Side-chain changes in a minibinder against a Rhizobium DUF982 protein

The target was a DUF982 domain-containing protein from Rhizobium.

Target sequence: MNWHRSDNFAPLILVFHGQQKYRQIRSLRQMAEVLIAAWPSFDGEEYLTAAKICLDAHLGTCSVNEARIALIRAAAEANIPVITVVPAICDEQSSIVEGGASLVKGVHSA

Starting binder sequence: SEEAFRRFLERLYESDDYEELYEELVRLYREAPSSEFNVILKLVMLFFFKIVDEGDLSDPEIQKIIEDLRDLLEELVKKIREERKKRKQ

Structure prediction before any mutation:
């Protein structure tokens, strides 16, 4: 087991329906919190896979990026929009691409 | 039952006796109908992160409980998947 791994990953913003709740997720702990407390259904295939991978990533038997990907898939299964926050940091160049959420548009009135 | 789950949650916040907590969680799992497996899955995850946050992870007894929780999660996932297949026939 590898307990010393960083449990942080590139940030995601999940948009839970209801009160327009936005949750920034950037760690295995935050991933676990939303899977436990905010998920609309607890028997989806991708949800169950994400739960397993969340624990496995914390144990070091898979990567934190695998957990991040699993969360994205579970959110898609549950119709939870995902906004990928692209880091504005690019090697000293102006790295902000059109507002920082440049690839995934999960929250749009329209 | 919801009352048993609520009592487990209260003990989860109050107790550092991880072996006793694990034994109670297994008892809840054994007694639960399949309709409650999703709640038990959430309790497994909560307990896992409690131990990771608070426990002495170099202690072999603590490591054993963590591994047992991971195995219980795997078993729960399999049973929930089996129940999903029955409902989708």
């Amino acid at each position: 087991m590898n307990w010393h791994r960083s449990d942080n990953f590139a940030p995601l913003i999940l948009v839970f329906h209801g009160q327009q709740k936005y949750r920034q997720i950037r760690s295995l702990r935050q991933m676990a919190e939303v899977l436990i407390a905010a998920w609309p259904s607890f028997d989806g295939e991708e949800y169950l896979t994400a739960a397993k991978i969340c624990l496995d990533a914390h144990l070091g038997t898979c990567s934190v990026n695998e957990a991040r990907i699993a969360l994205i898939r579970a959110a898609a299964e549950a119709n939870i929009p995902v906004i990928t926050v692209v880091p504005a940091i690019c090697d000293e160049q102006s790295s902000i691409v059109e507002g920082g959420a440049s690839l995934v548009k999960g929250v749009h009135s329209a | 039952s919801e009352e048993a789950f609520r009592r487990f949650l209260e003990r989860l916040y109050e107790s550092d006796d991880y072996e006793e907590l694990y034994e109670e969680l297994v008892r809840l799992y054994r007694e639960a109908p399949s309709s409650e497996f999703n709640v038990i899955l959430k309790l497994v995850m909560l307990f896992f992160f409690k131990i990771v946050d608070e426990g002495d992870l170099s202690d072999p007894e603590i490591q054993k409980i963590i591994e047992d929780l991971r195995d219980l999660l795997e078993e729960l996932v399999k049973k929930i998947r089996e129940e999903r297949k029955k409902r989708k026939q």

All structures and effects on binding were computed by predicting and assessing each complex, and none was measured.

Variant 1. The binder changes N38R, K42E and R87K made the modelled interaction far weaker than in the starting design, which remained the running best. In helix 3, R38 still lay against target F42, but E42 only grazed target I36 and F42, where the lysine had rested. In helix 4, K87 lost the arginine's salt bridge to target D43. The binder also shifted on the target, and no single change could be blamed.

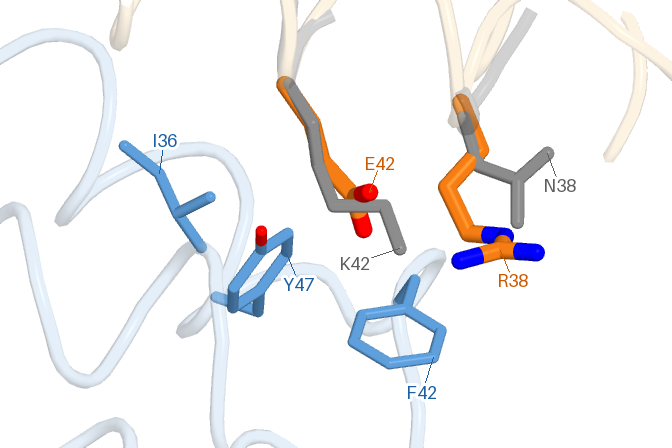
K42E and N38R near target I36, F42 and Y47, with old side chains in gray, new ones in orange and target residues in blue. In every panel, a dashed line is a polar contact in that particular model; the text counts only contacts that most of the models share.

Variant 2. With F49Y and R87A, the modelled interaction was weaker. Binder F49, in helix 3, had nestled among target R29, A32, C54 and H58, and tyrosine kept these contacts except for C54. A87 gave up the salt bridge to target D43. The added hydroxyl may have fitted poorly in a partly nonpolar site, although its effect was not isolated.

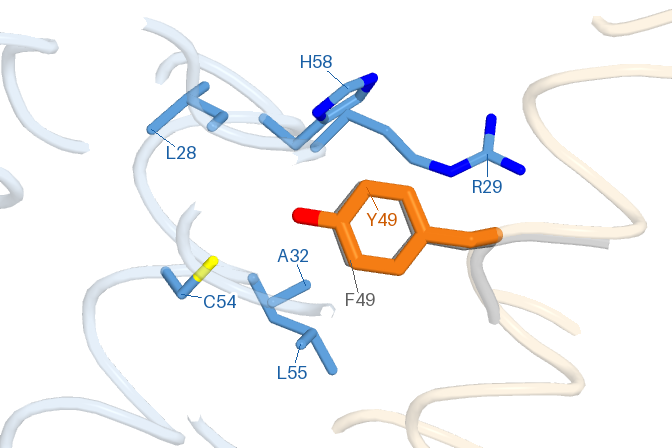
F49Y among target L28, R29, A32, C54, L55 and H58.

Variant 3. L46Y and F48V, both in helix 3, weakened the modelled interaction greatly. Y46 touched target I36 as the leucine had. Binder F48 had spanned target L55, H58 and L59, whereas valine reached only L55. A small branched side chain probably could not cover the surface that the ring had occupied.

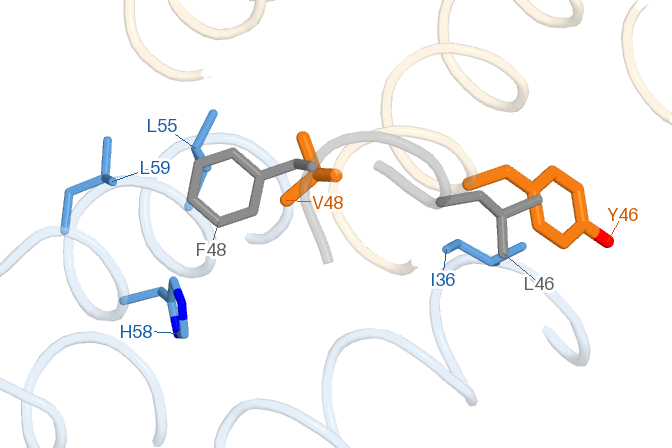
F48V and L46Y with target I36, L55, H58 and L59.

Variant 4. The modelled interaction weakened with L46F and R70I. F46 stayed on target I36. Binder R70, in helix 4, had formed a salt bridge with target D56 while lying along L59. Isoleucine touched target L55 and L59 but had no polar group to offer D56, a plausible cost, though the bulkier residue at 46 may also have contributed.

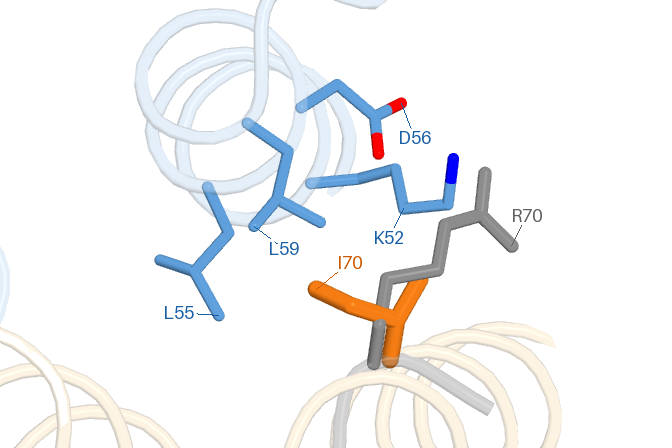
R70I beside target K52, L55, D56 and L59.

Variant 5. L46M, D53E and K88A left the modelled interaction about the same and were not kept. Flexible, nonpolar M46 preserved the contact with target I36. E53, in helix 3, retained the aspartate's salt bridge to target R29 and also leaned against that residue. Binder position 88 had no stable target contact in either form.

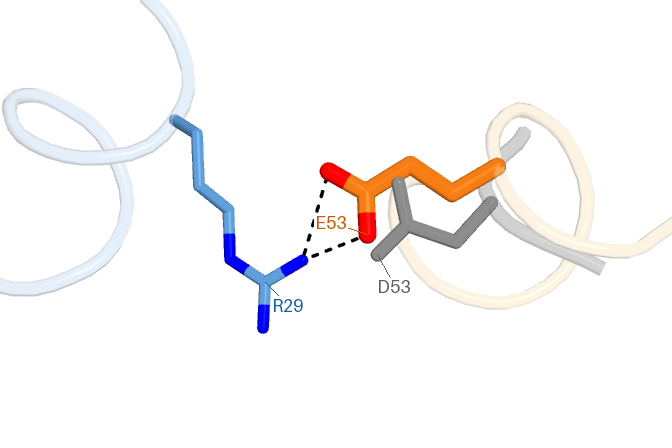
D53E beside target R29.

Variant 6. V52A and I66L strengthened the modelled interaction, and this variant became the running best. A52, in helix 3, still touched target H58. In helix 4, I66 had contacted target W3, while L66 only brushed L59. Elsewhere, binder R70 gained contact with target L55 and binder L73 with target A51. The changes may have let helix 4 settle differently, but their own contacts did not explain the gain. The salt bridge from binder R87 to target D43 disappeared, suggesting that it was dispensable.

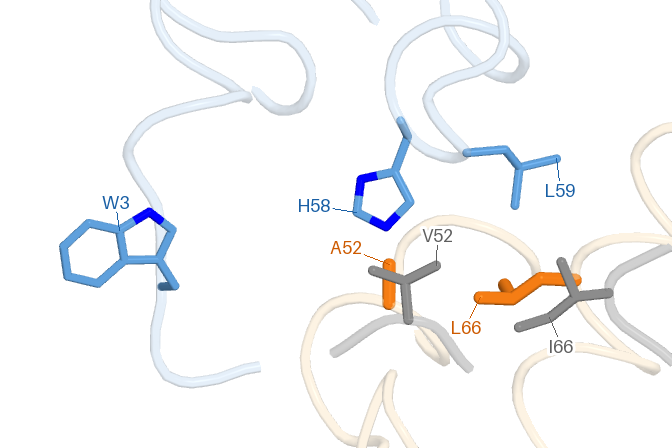
V52A and I66L with target W3, H58 and L59.

Variant 7. Adding L69F, E74Y and R84Q to helix 4 of the new running best made no appreciable difference to the modelled interaction. F69 lost the leucine's faint contact with target L55. Y74 lay against target K52, which the glutamate had only skimmed, and hydrogen-bonded to D56. Q84 preserved the arginine's contact and backbone hydrogen bond with target D43. The added contacts brought no net benefit, and the changes were dropped.

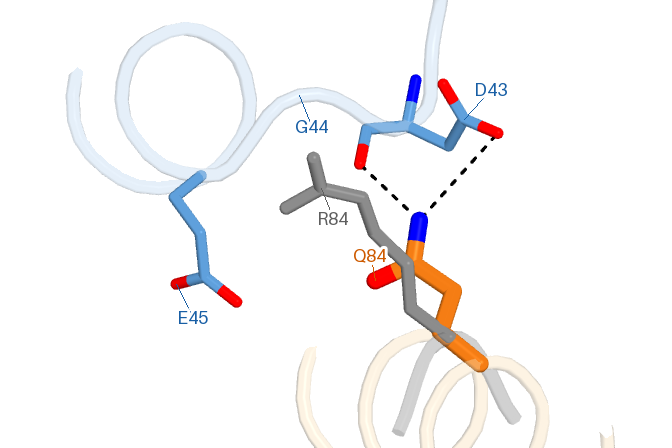
R84Q near target D43, G44 and E45.

Variant 8. R70L and L73Y gave a weaker modelled interaction. L70 touched target K52, L55 and L59 but, like isoleucine earlier, lost the salt bridge to D56. Y73, also in helix 4, kept the leucine's contacts with target A51, K52 and L55 and added a hydrogen bond to the backbone of L48. Across the interface, binder M45 lost target A32 and binder F49 lost target L28, so the larger ring may have disturbed the seating of helix 3.

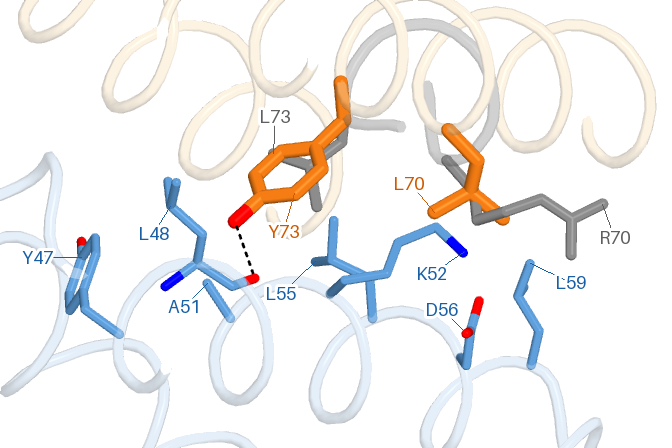
R70L and L73Y with target Y47, L48, A51, K52, L55, D56 and L59.

Variant 9. A far weaker modelled interaction followed F48I, D53N and E54Y in helix 3. Like valine, I48 held target L55 but lost H58 and L59. N53 reduced the salt bridge with target R29 to a hydrogen bond, and Y54 made only glancing contact with R29, where glutamate had made no lasting one. Binder F49 also lost target L28 and C54. Removal of the ring and of the charge pair could both have mattered.

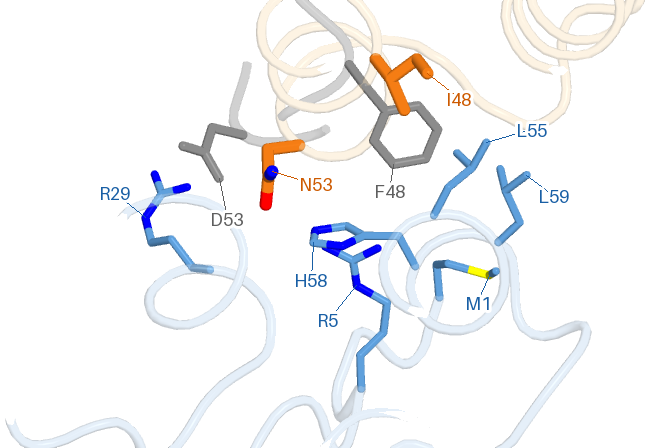
F48I and D53N with target M1, R5, R29, L55, H58 and L59.

Variant 10. K42E with M45V made the modelled interaction weaker. E42 kept target I36 but lost F42. Binder M45, in helix 3, had reached into a hydrophobic patch of target A32, L35, I36, A51 and L55, and the shorter valine missed L35 and A51. Both replacements appeared to cover less nonpolar surface, and the return of the salt bridge between binder R87 and target D43 did not make up for it.

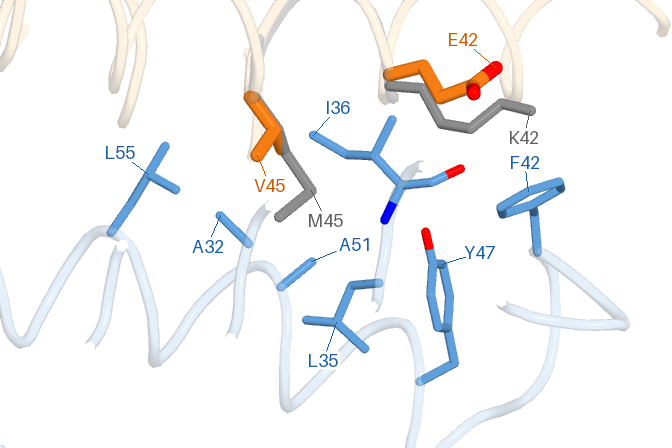
M45V and K42E with target A32, L35, I36, F42, Y47, A51 and L55.

Variant 11. The modelled interaction was essentially unchanged by L57K and I80F, so neither was carried forward. In the binder loop after helix 3, position 57 traded a marginal contact with target H58 for one with W3. F80, in helix 4, met target D43 and L48 just as isoleucine had, suggesting room for a ring but little to gain from it.

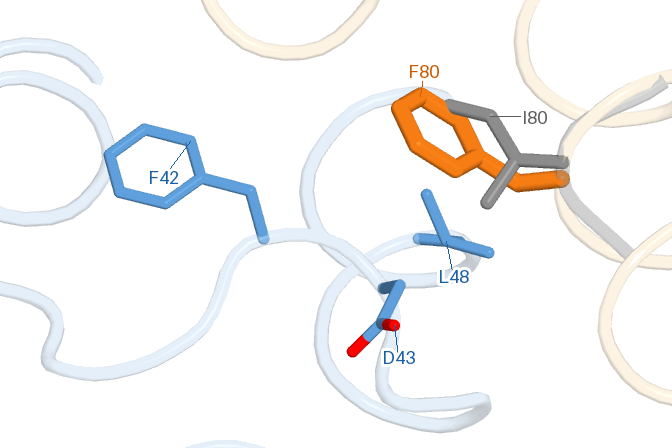
I80F near target F42, D43 and L48.

Variant 12. N38R and F48I sharply weakened the modelled interaction. R38 kept the contact with target F42 and added a salt bridge to D43, while I48 again lost target H58 and L59. Binder D53 was intact this time, which strengthened the inference that losing the ring at 48 was costly, although R38 had also been present in the much weaker variant 1.

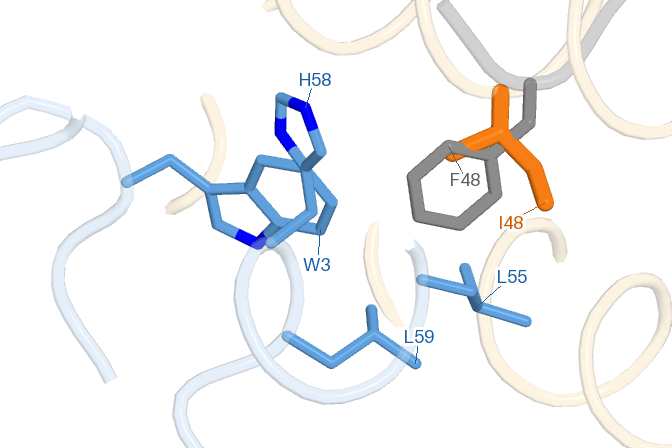
F48I with target W3, L55, H58 and L59.

Variant 13. V77A and R84N in helix 4 left the modelled interaction at a similar strength and were not retained. Alanine still reached target L48. N84 lost the arginine's close fit against target D43 but kept the hydrogen bond to its backbone. Together with Q84 earlier, this suggested that a neutral hydrogen-bond donor was sufficient there.

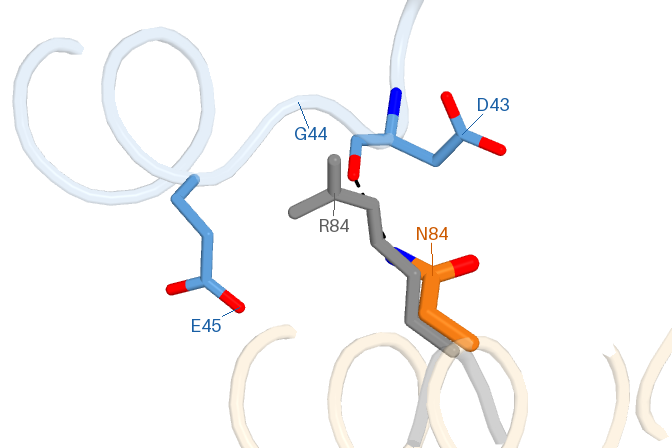
R84N near target D43, G44 and E45.

Variant 14. With N38D and L73Y, the modelled interaction became weaker. D38 lost the asparagine's contact with target F42, possibly because nearby target D43 repelled it. Y73 again added a hydrogen bond to the backbone of target L48, while binder M45 lost target A32 and binder F49 lost target L28 and R29. Those same helix 3 contacts had vanished in variant 13 without a penalty, so they did not by themselves explain the result.

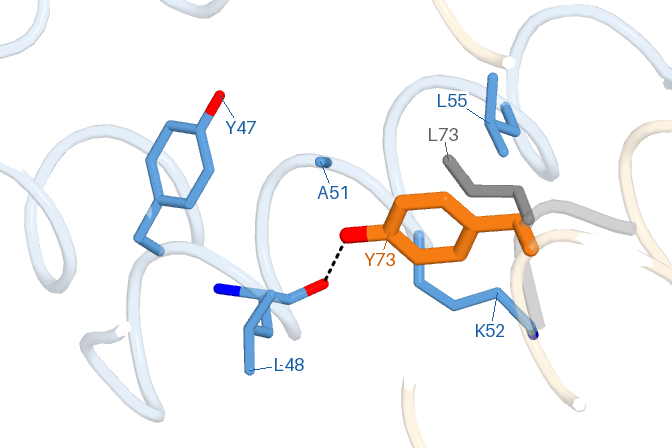
L73Y with target Y47, L48, A51, K52 and L55.

Variant 15. L41R, K42Y and L73M produced little change in the modelled interaction and were set aside. In helix 3, R41 rested on target L48, where leucine had only lightly touched Y47, L48 and A51. Y42 kept target I36 and F42 and hydrogen-bonded to the I36 backbone. M73 reproduced the leucine's contacts with target A51, K52 and L55, suggesting that a flexible aliphatic chain suited this site better than tyrosine.

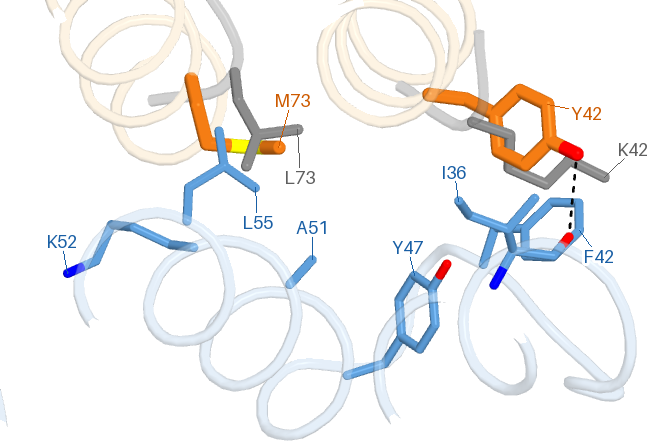
L73M and K42Y with target I36, F42, Y47, A51, K52 and L55.

Variant 16. The modelled interaction held steady with N38K, L57V and R70Q, and the running best stood. K38 stayed on target F42 and added a salt bridge to D43, while V57 grazed target W3 in place of H58. Q70 lost target L55 but kept L59 and replaced the salt bridge to D56 with a hydrogen bond. Given the results with isoleucine and leucine, a polar link to D56 seemed to matter more than the charge itself.

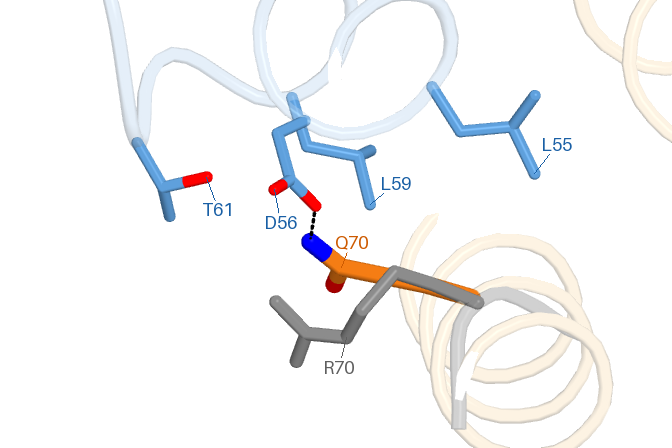
R70Q beside target L55, D56, L59 and T61.

Variant 17. F48W, D53A and D56I made the modelled interaction much weaker. W48 retained target L55, H58 and L59 and even hydrogen-bonded to H58, but binder A52 lost its contact with that histidine. A53 abolished the salt bridge to target R29, and binder loop position 56 had no persistent target contact before or after. The lost charge pair, crowding by the larger ring or an altered loop could each have contributed.

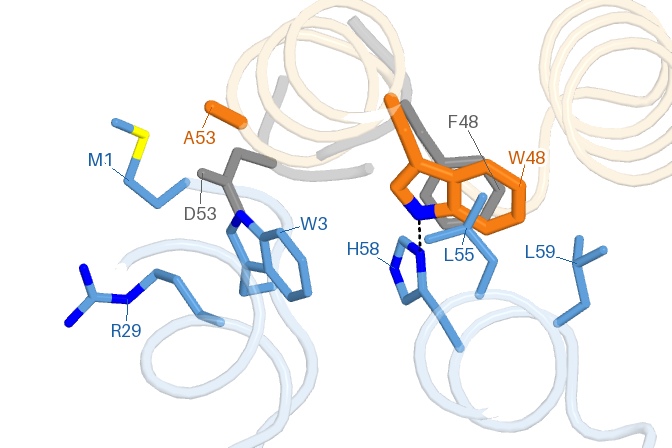
F48W and D53A with target M1, W3, R29, L55, H58 and L59.

Variant 18. L57E, Q63R and E67I gave a stronger modelled interaction, and the variant became the running best. In the loop, E57 lay against target H58 and hydrogen-bonded to it, where leucine had hardly made contact. In helix 4, neither Q63 nor E67 had engaged the target in the previous running best. R63 now hydrogen-bonded to the backbone of target L59, and I67 covered that leucine. Each new side chain offered chemistry suited to its partner, but their shares of the gain could not be separated.

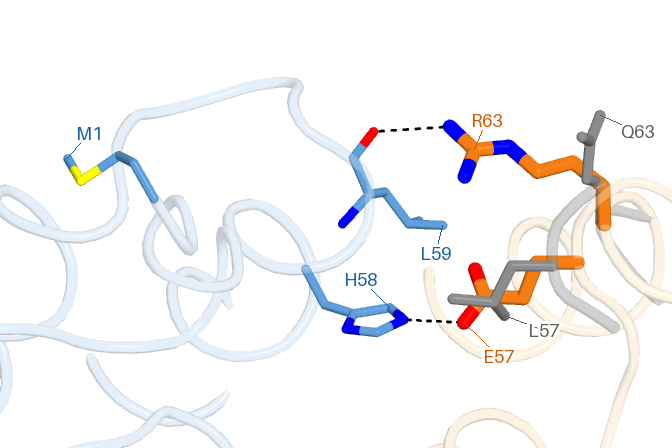
L57E and Q63R with target M1, H58 and L59.

Variant 19. N38P, L46M and D71N left the modelled interaction much as it was and were not adopted. P38 kept only a slight contact with target F42, M46 again substituted for leucine against target I36, and binder position 71 remained out of regular contact. A close fit at position 38 therefore appeared unnecessary.

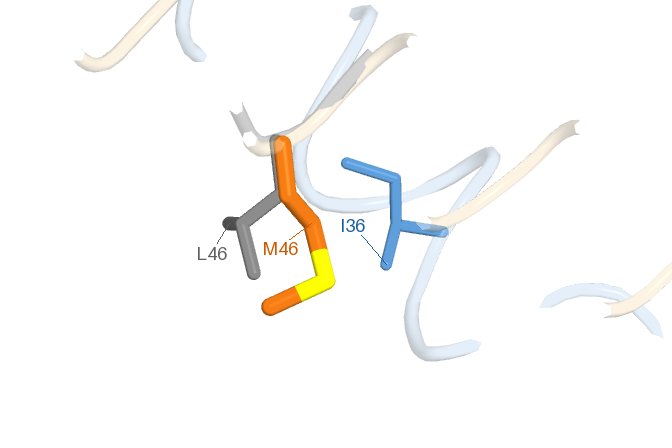
L46M beside target I36.

The best design overall was variant 18, carrying V52A, L57E, Q63R, I66L and E67I. Its interface was predicted with confidence, and its modelled interaction was stronger than that of the starting design.

Final binder sequence: SEEAFRRFLERLYESDDYEELYEELVRLYREAPSSEFNVILKLVMLFFFKIADEGDESDPEIRKILIDLRDLLEELVKKIREERKKRKQ

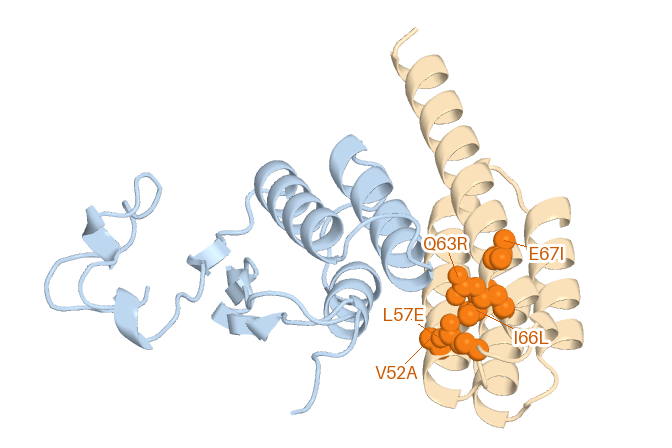
The final complex, with the target in pale blue, the binder in pale orange and side chains that differ from the start as orange spheres.

The predictions favored a nonpolar core on binder helices 3 and 4, although every inference came from changes made in combination. Phenylalanine at binder 48, spanning target L55, H58 and L59, had the clearest support: every variant with valine, isoleucine or tryptophan there was far weaker in the model. The core also included a long methionine at 45 reaching target L35, I36 and A51, phenylalanine at 49 between target A32 and H58, leucine or methionine at 46 against target I36, and leucine or methionine at 73 against target A51, K52 and L55.

Around this core, the predictions favored an acid at binder 53 for target R29, arginine or glutamine at 70 for target D56, and lysine or tyrosine at 42 across target I36 and F42. Both gains involved the region around target H58 and L59, first with A52 and L66 in the binder, then with polar E57 and R63 and nonpolar I67. The far end of helix 4 was more permissive, and extra salt bridges to target D43 brought no evident benefit.

Besides replacing binder F48, the choices that accompanied weaker modelled interactions, and so appeared best avoided, were aromatic rings at 46, tyrosine at 49 or 73, valine at 45, glutamate at 42, arginine or aspartate at 38, a neutral residue at 53 and a purely hydrophobic one at 70.